Engineer: A lone valine sits among charged side chains on a helix of our target, the anti-sigma F factor antagonist from Clostridiaceae. The binder is a nanobody, numbered sequentially rather than by an antibody scheme.

The target sequence: MNLEFCKKGNILIITLCGELDHNSAEEVRVRVDDRIDRDNIKKAVLDFSRVTFMDSSGIGAVLGRYKKLSNKGGMLCIAMPNKNVSRIFELAGLYKIIKNYDTVDEAVRCI

The starting binder: EVQLVESGGGLVQAGGSLRLSCVASGIGANLDNMAWYRQPPGNERDWVATIYRDRRFYADSVKGRFTVSRDNAKNTLYLQMNSLEPEDTATYYCWDSRNKIWGQGTLVTVSS

Structure prediction before any mutation:
């Protein structure tokens, strides 16, 4: 799992690359939380365009980051999950509370 | 309340090694989630390594050359830096993710 961070204005864009499973989910949690705290981030986009596989560990990683930003009065959204990843999020009910966008640019404009 | 003091920086030739220390002190000091960052001259602070409980994570640019570790009895975080390159020249900072505090930094200069 590789992580890339980019800021557009006050919005942190977090690009996930590879497989989001039990092992990589912990790295995602630790590094994303550290960057949010380091830069006092309130708004973030999780870019799933390069995520090839996800199991249920990925749901917890996303929900935890959502809760962390919500507790700070901020917002988290998702961009560009593939069909399989999107179905996992839908079945877990994640889309009831976290918005999904077709592109990163759309996500940045809407949050 | 919690304070972090880095040491061990200095001038070293390319290919050489240095070991940095970060001593944590004060009530609530805890080394469970600590990181090293570095700031090259005129640039932003870049992530180097994180130690989280029994897991260690490294930036691609330092994998295989740098090792993060800690000694809980001494409340000290370490960064062992081997095979140093001029591009490793920077001020190195420790970061306490739990308490959200920085150390004051220690300068590492790698000469060719």
């Amino acid at each position: 799992m590789n992580l890339e961070f980019c800021k557009k204005g006050n919005i942190l864009i977090i690009t996930l690359c590879g497989e989001l499973d039990h092992n990589s989910a912990e790295e995602v949690r630790v590094r994303v939380d550290d960057r949010i705290d380091r830069d006092n981030i309130k708004k973030a986009v999780l870019d799933f365009s390069r995520v090839t596989f996800m199991d249920s560990s990925g749901i917890g990683a996303v929900l935890g980051r959502y809760k962390k930003l919500s507790n700070k009065g901020g917002m988290l959204c998702i961009a560009m999950p593939n069909k399989n990843v999107s179905r996992i999020f839908e079945l877990a009910g994640l889309y009831k509370i976290i918005k999904n966008y077709d592109t990163v640019d759309e996500a940045v404009r809407c949050i | 309340e919690v304070q972090l003091v880095e040491s061990g920086g200095g001038l070293v030739q390319a290919g050489g090694s240095l070991r940095l220390s970060c001593v944590a002190s004060g009530i609530g000091a805890n080394l469970d989630n600590m990181a090293w960052y570095r700031q090259p001259p005129g640039n932003e602070r870049d992530w180097v390594a994180t130690i989280y409980r029994d897991r260690r994570f490294y930036a691609d640019s330092v994998k295989g050359r740098f090792t993060v570790s800690r000694d809980n009895a001494k409340n000290t975080l370490y960064l062992q830096m081997n095979s140093l390159e001029p591009e490793d020249t920077a001020t190195y900072y420790c970061w306490d993710s739990r308490n959200k505090i920085w150390g004051q930094g220690t300068l590492v200069t790698v000469s060719s």

Analyst: That valine is the target's Val30, surrounded by Glu26, Glu27, Arg29, Arg31 and Asp34, with Asp37 and Arg38 farther along. Every structure and binding outcome here is a prediction, with no experimental measurement behind it. Each step is compared with the template, the best design so far.

Engineer: Does the binder gain or lose affinity with Phe57Trp, in CDR2?

Analyst: It gains a great deal of predicted affinity and becomes the template. Phenylalanine rests against the target's Glu27, whereas tryptophan spans Glu26, Glu27 and Val30. The larger ring probably buries more of the valine and the glutamates' carbon stems. The binder's Trp95 also settles against the target's Asp34.

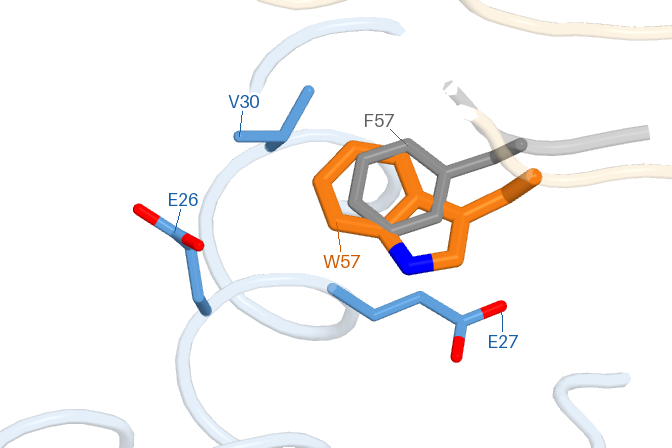
Phe57Trp, with the old side chain in gray, the new one in orange, and target residues Glu26, Glu27 and Val30 in blue. The close-ups each come from a single predicted structure, whose polar contacts are dashed; some don't hold up in repeat predictions, and the text doesn't count them.

Engineer: Does Trp57Asp make a better or a worse binder?

Analyst: A far worse one, by prediction. No reliable pose emerges. Aspartate gives up the broad ring and would probably be repelled by the target's Glu26 and Glu27.

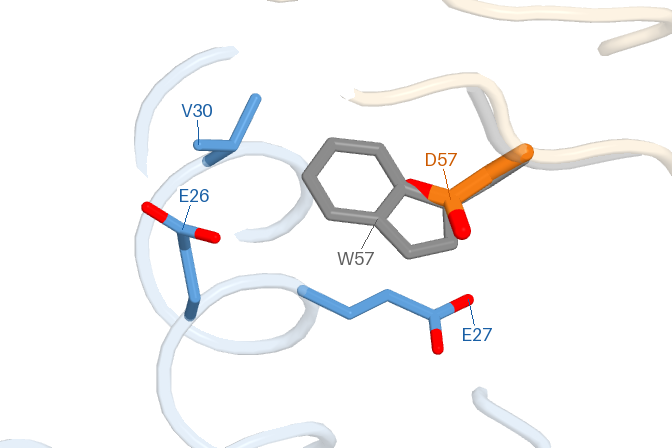
Trp57Asp laid onto the template's pose, with target Glu26, Glu27 and Val30.

Engineer: Does Asn33Asp, in CDR1, strengthen or weaken the complex?

Analyst: It sharply weakens the modelled complex. Asparagine only grazes the target's Val30, and the variant cannot be placed with confidence. A new negative charge near the target's Asp34 is a plausible cause.

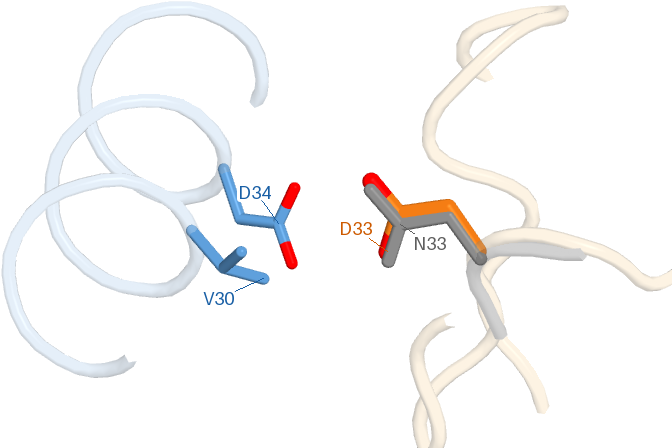
Asn33Asp, with target Val30 and Asp34.

Engineer: After Asn33Phe, does the nanobody bind more or less avidly?

Analyst: Much less avidly, the prediction suggests. The light touch on the target's Val30 gives way to an uncertain pose. Phenylalanine may be too bulky here, or too nonpolar to sit beside the target's Asp34.

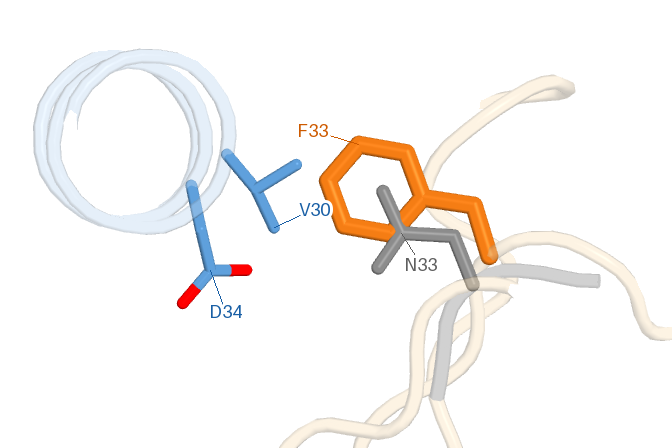
Asn33Phe, with target Val30 and Asp34.

Engineer: True or false: Tyr52Glu, in CDR2, binds less tightly than the template.

Analyst: True, it is predicted to bind far less tightly. Tyrosine lies against the target's Val30, while the glutamate variant finds no dependable placement. A carboxylate is presumably a poor cover for valine, especially near the target's Glu26.

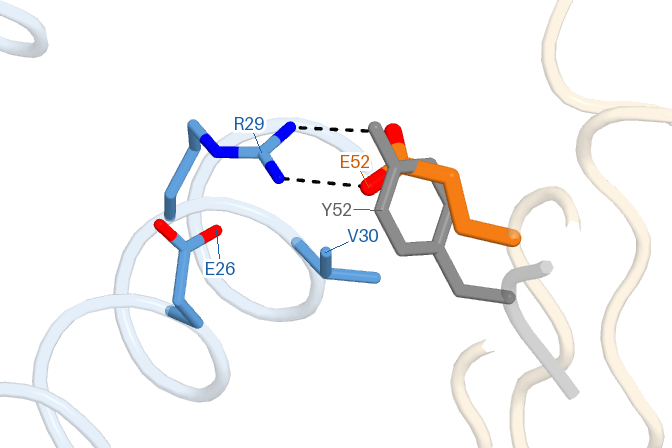
Tyr52Glu, with target Glu26, Arg29 and Val30.

Engineer: Is affinity gained or lost with Arg55Ser, also in CDR2?

Analyst: Much of the computed affinity is lost. Arginine's salt bridge to the target's Glu26 becomes a hydrogen bond from serine. The partner is the same, which suggests that charge or reach matters.

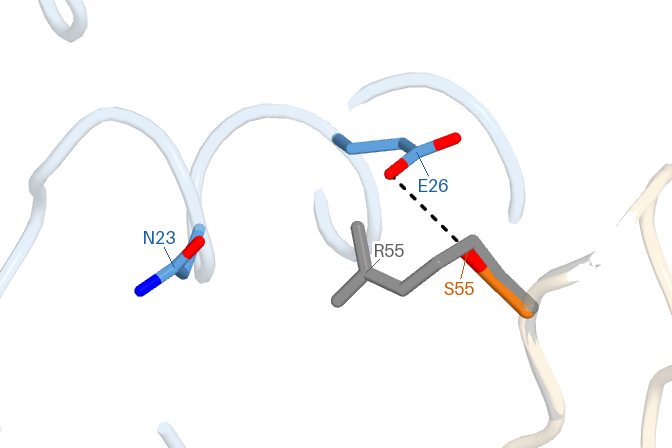
Arg55Ser, with target Asn23 and Glu26.

Engineer: Is the binder better or worse with Trp57Arg?

Analyst: It is expected to be far worse. Tryptophan's packing on the target's Glu26, Glu27 and Val30 goes, and no trustworthy pose replaces it. Arginine might seem suited to the glutamates, but charge apparently cannot substitute for the ring.

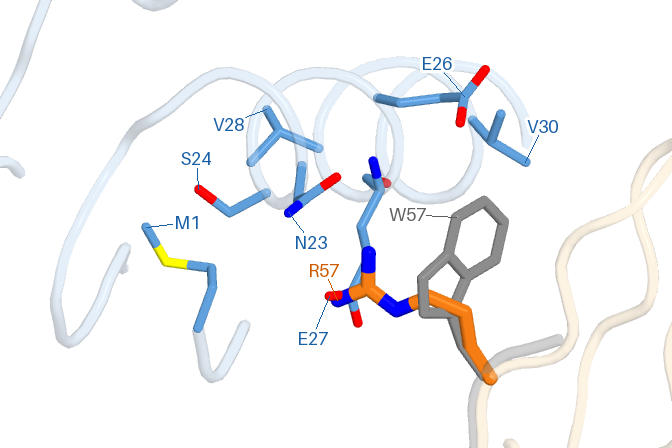
Trp57Arg laid onto the template's pose, with target residues including Glu26, Glu27 and Val30.

Engineer: Does Asn33His make the complex stronger or weaker?

Analyst: Stronger in the prediction, so it joins the template. Where asparagine brushes the target's Val30, histidine packs against Val30 and Asp34 and hydrogen-bonds to Asp34. Its ring can donate a hydrogen bond, which may set it apart from aspartate and phenylalanine. In exchange, the binder's Tyr37 and Trp95 lose their hydrogen bonds to Asp34, and Trp95 its packing there.

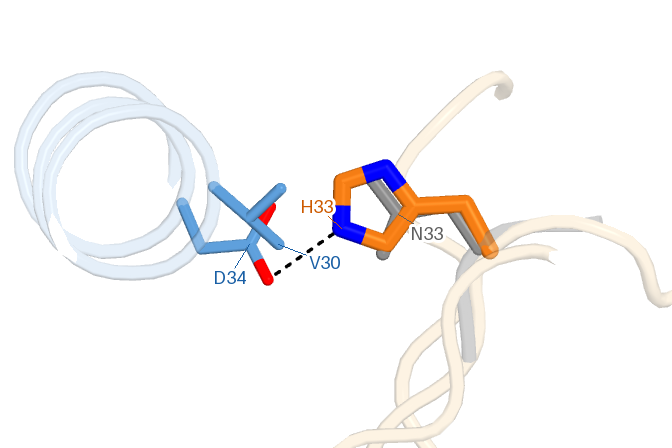
Asn33His, with target Val30 and Asp34.

Engineer: With Trp95Arg, in CDR3, is binding more or less avid?

Analyst: Far less avid, as modelled. Tryptophan leans on the target's Arg38, whereas arginine forms a salt bridge with the target's Asp34. The binder's Tyr37 regains its hydrogen bond to Asp34, but His33 loses its own. The new bridge apparently cannot repay the lost packing and histidine bond.

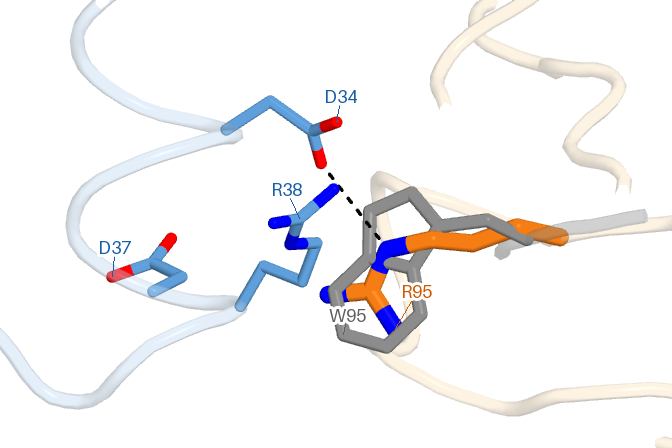
Trp95Arg, with target Asp34, Asp37 and Arg38.

Engineer: True or false: Tyr52Asn loosens binding.

Analyst: True, and the predicted drop is large. Both side chains touch the target's Val30, so the contacts alone do not explain it. The small amide may simply cover less surface.

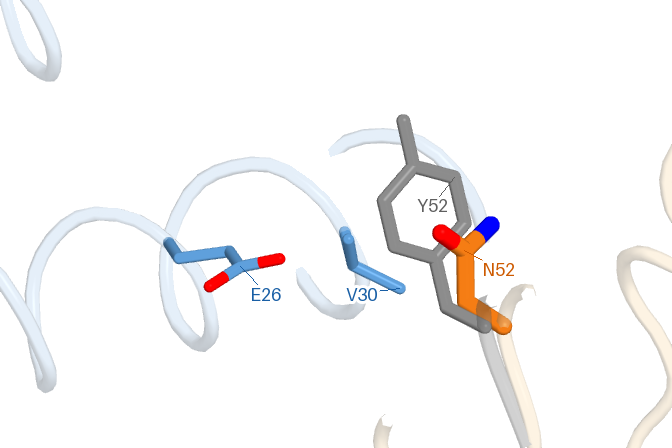
Tyr52Asn, with target Glu26 and Val30.

Engineer: Does Arg55Glu lose or gain affinity?

Analyst: It loses heavily in predicted affinity. The salt bridge with the target's Glu26 disappears, glutamate finds no lasting partner, and the binder sits differently. Repulsion between the two acids is a likely contributor.

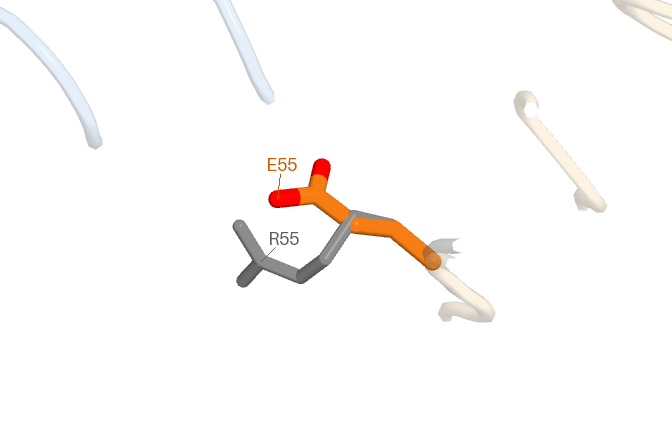
Arg55Glu, with the old binder laid onto the new pose and no target residue near enough to draw.

Engineer: Does Tyr52Ala give a better or a worse binder?

Analyst: A much worse one, as computed. Alanine still meets the target's Val30, but the binder's His33 loses both its packing on Val30 and its hydrogen bond to the target's Asp34. Tyrosine may therefore help hold the neighbouring contacts in place.

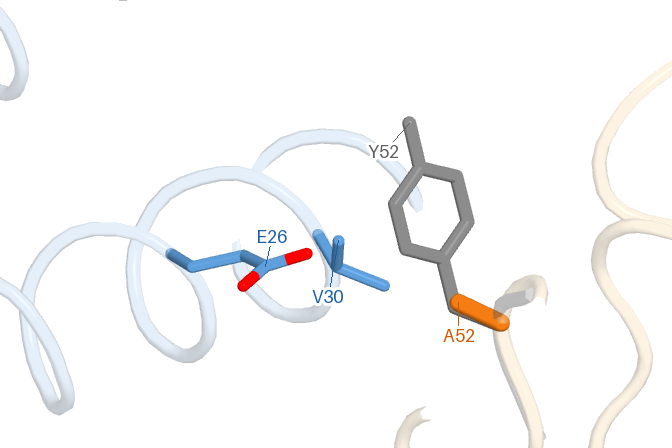
Tyr52Ala, with target Glu26 and Val30.

Engineer: Does Trp57Tyr strengthen or weaken the complex?

Analyst: It is predicted to weaken it greatly. Tryptophan's spread over the target's Glu26, Glu27 and Val30 gives way to a pose too uncertain to interpret. Being aromatic does not seem to be enough here.

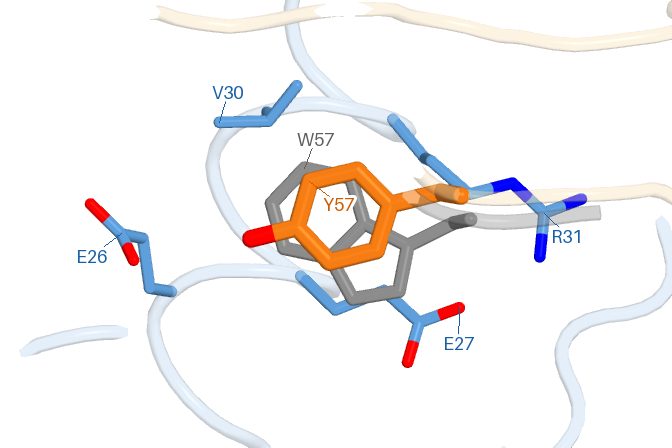
Trp57Tyr, with target Glu26, Glu27, Val30 and Arg31.

Engineer: After Trp57Phe, which restores the starting residue, is binding more or less avid?

Analyst: Much less avid, by prediction. Phenylalanine keeps the target's Glu27 and Val30 but no longer reaches Glu26, consistent with a need for tryptophan's wider double ring.

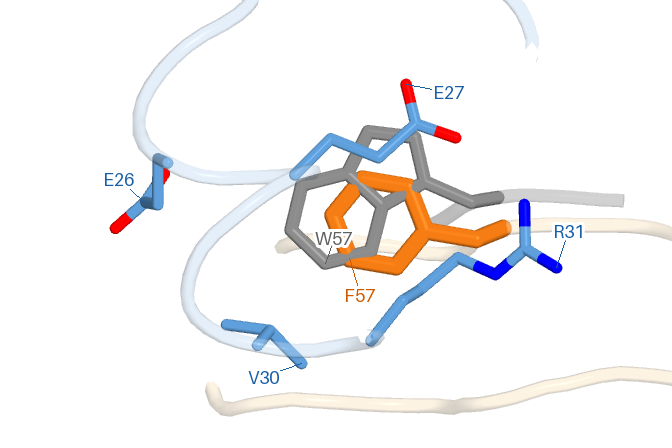
Trp57Phe, with target Glu26, Glu27, Val30 and Arg31.

Engineer: True or false: Tyr52Glu binds less tightly than the template, now that the binder carries His33.

Analyst: True, and again by a wide computed margin. The ring against the target's Val30 is gone and no convincing pose forms. His33 does not appear to make an acid acceptable here.

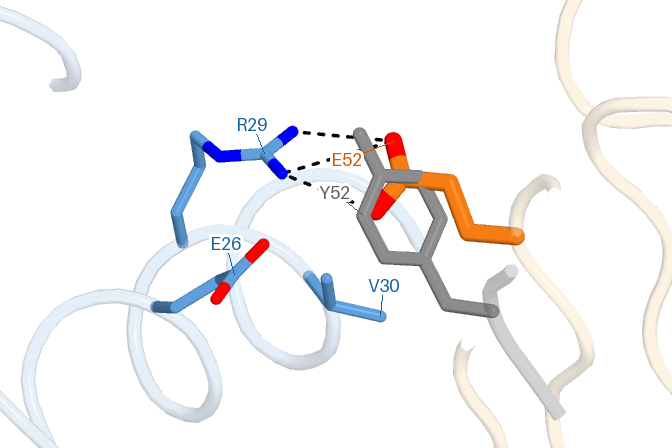
Tyr52Glu, with target Glu26, Arg29 and Val30.

Engineer: Does affinity rise or fall with Tyr52Gly?

Analyst: Predicted affinity falls steeply. Glycine leaves no side chain to cover the target's Val30, and the binder's placement becomes unreliable. Extra flexibility in CDR2 could add to the cost.

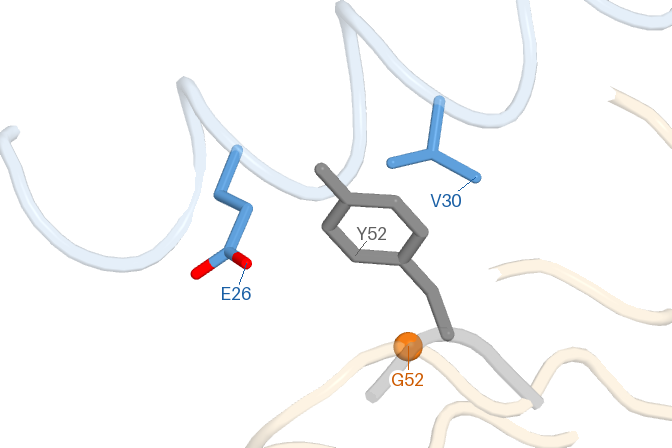
Tyr52Gly, with target Glu26 and Val30.

Engineer: Does Ser97Gly, in CDR3, make the binder better or worse?

Analyst: Better, according to the prediction, and it becomes the template. Serine hydrogen-bonds to the target's Asp34, while glycine scarcely meets it, but the binder's Trp95 recovers its own hydrogen bond to Asp34. Removing the side chain may let the loop settle more favorably. The gain comes even though the binder's Lys100 now lies near another positive charge, the target's Lys68.

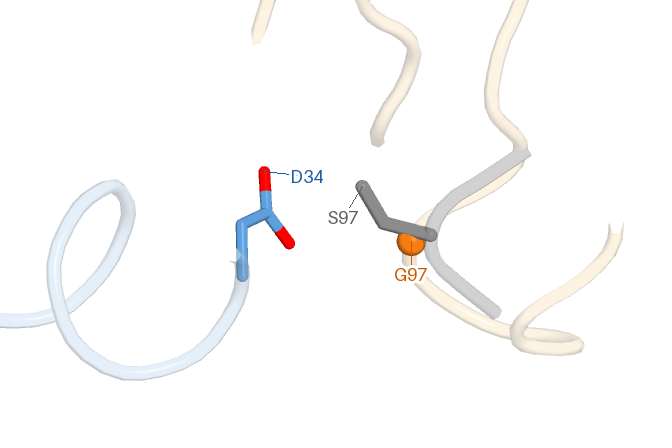
Ser97Gly, with target Asp34.

Engineer: On this template, does Trp57Phe strengthen or weaken the complex?

Analyst: It weakens the modelled complex, plainly though less severely than in the earlier step. Phenylalanine holds only the target's Glu27, giving up Glu26 and Val30. Reduced coverage is again the likely reason.

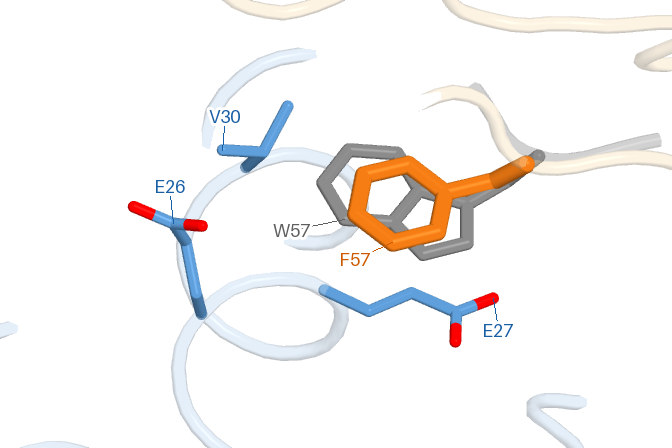
Trp57Phe, with target Glu26, Glu27 and Val30.

Engineer: After Arg55His, does the nanobody bind more or less avidly?

Analyst: Far less avidly, the prediction indicates. In this template, arginine hydrogen-bonds to the target's Asn23 as well as pairing with Glu26. Histidine, shorter and mostly neutral, rests on the target's Val30 instead. The binder's Tyr52 also loses its packing on Glu26, and Trp95 its hydrogen bond to the target's Asp34, so the disturbance seems to spread.

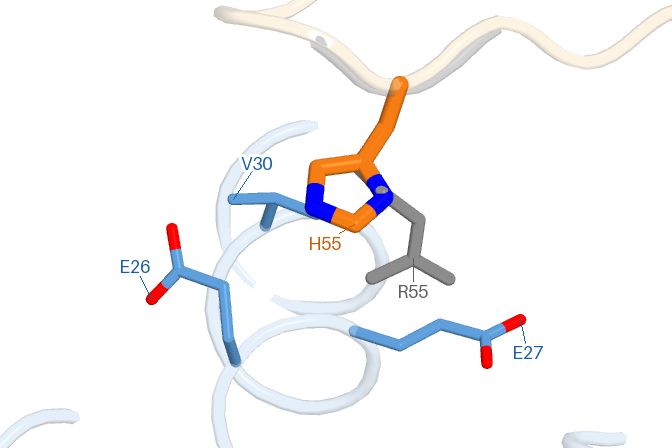
Arg55His, with the old binder laid onto the new pose and target Glu26, Glu27 and Val30.

Engineer: Which design is best overall?

Analyst: The one carrying the replacements Phe57Trp, Asn33His and Ser97Gly. It is predicted to bind far better than the starting design, and its interface is modelled with confidence.

Its sequence: EVQLVESGGGLVQAGGSLRLSCVASGIGANLDHMAWYRQPPGNERDWVATIYRDRRWYADSVKGRFTVSRDNAKNTLYLQMNSLEPEDTATYYCWDGRNKIWGQGTLVTVSS

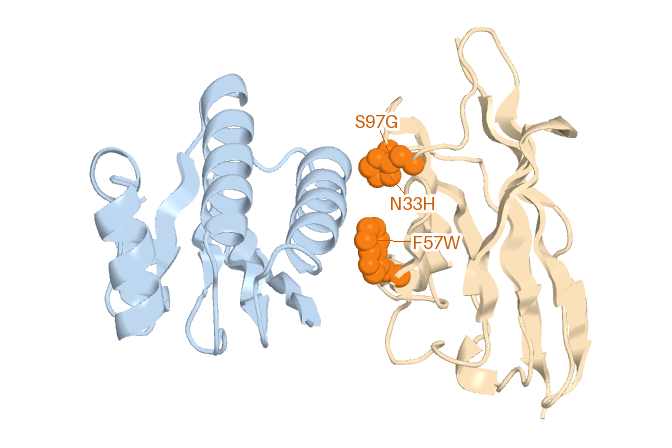
The whole final complex, with the target in pale blue, the binder in pale orange, and side chains that differ from the start as orange spheres.

Engineer: What does this target want from a binder?

Analyst: The predictions favor rings around the target's Val30, with polar partners for the nearby acids. On the binder, that means tryptophan at 57 to span the target's Glu26, Glu27 and Val30, and tyrosine at 52 to cover Glu26 and Val30. They favor arginine at 55, whose length and charge suit the target's Glu26 and Asn23, and histidine at 33, which combines packing with a hydrogen bond to the target's Asp34.

Farther along the helix, they favor the binder's Trp95, bonded to the target's Asp34 and lying against Asp37 and Arg38, with glycine rather than serine at 97. The binder's Lys100 pairs with the target's Asp37. From the framework, Tyr37 and Trp102 meet the target's Arg38 and Trp47 meets its Arg31, though no step tests these positions or Lys100.

The predictions argue against acids at binder positions 33, 52, 55 and 57, smaller side chains at 52, 55 and 57, and phenylalanine at 33. They also disfavor trading Trp57 or Trp95 for arginine: charged as this helix is, broad packing fares better at those positions than an added opposite charge.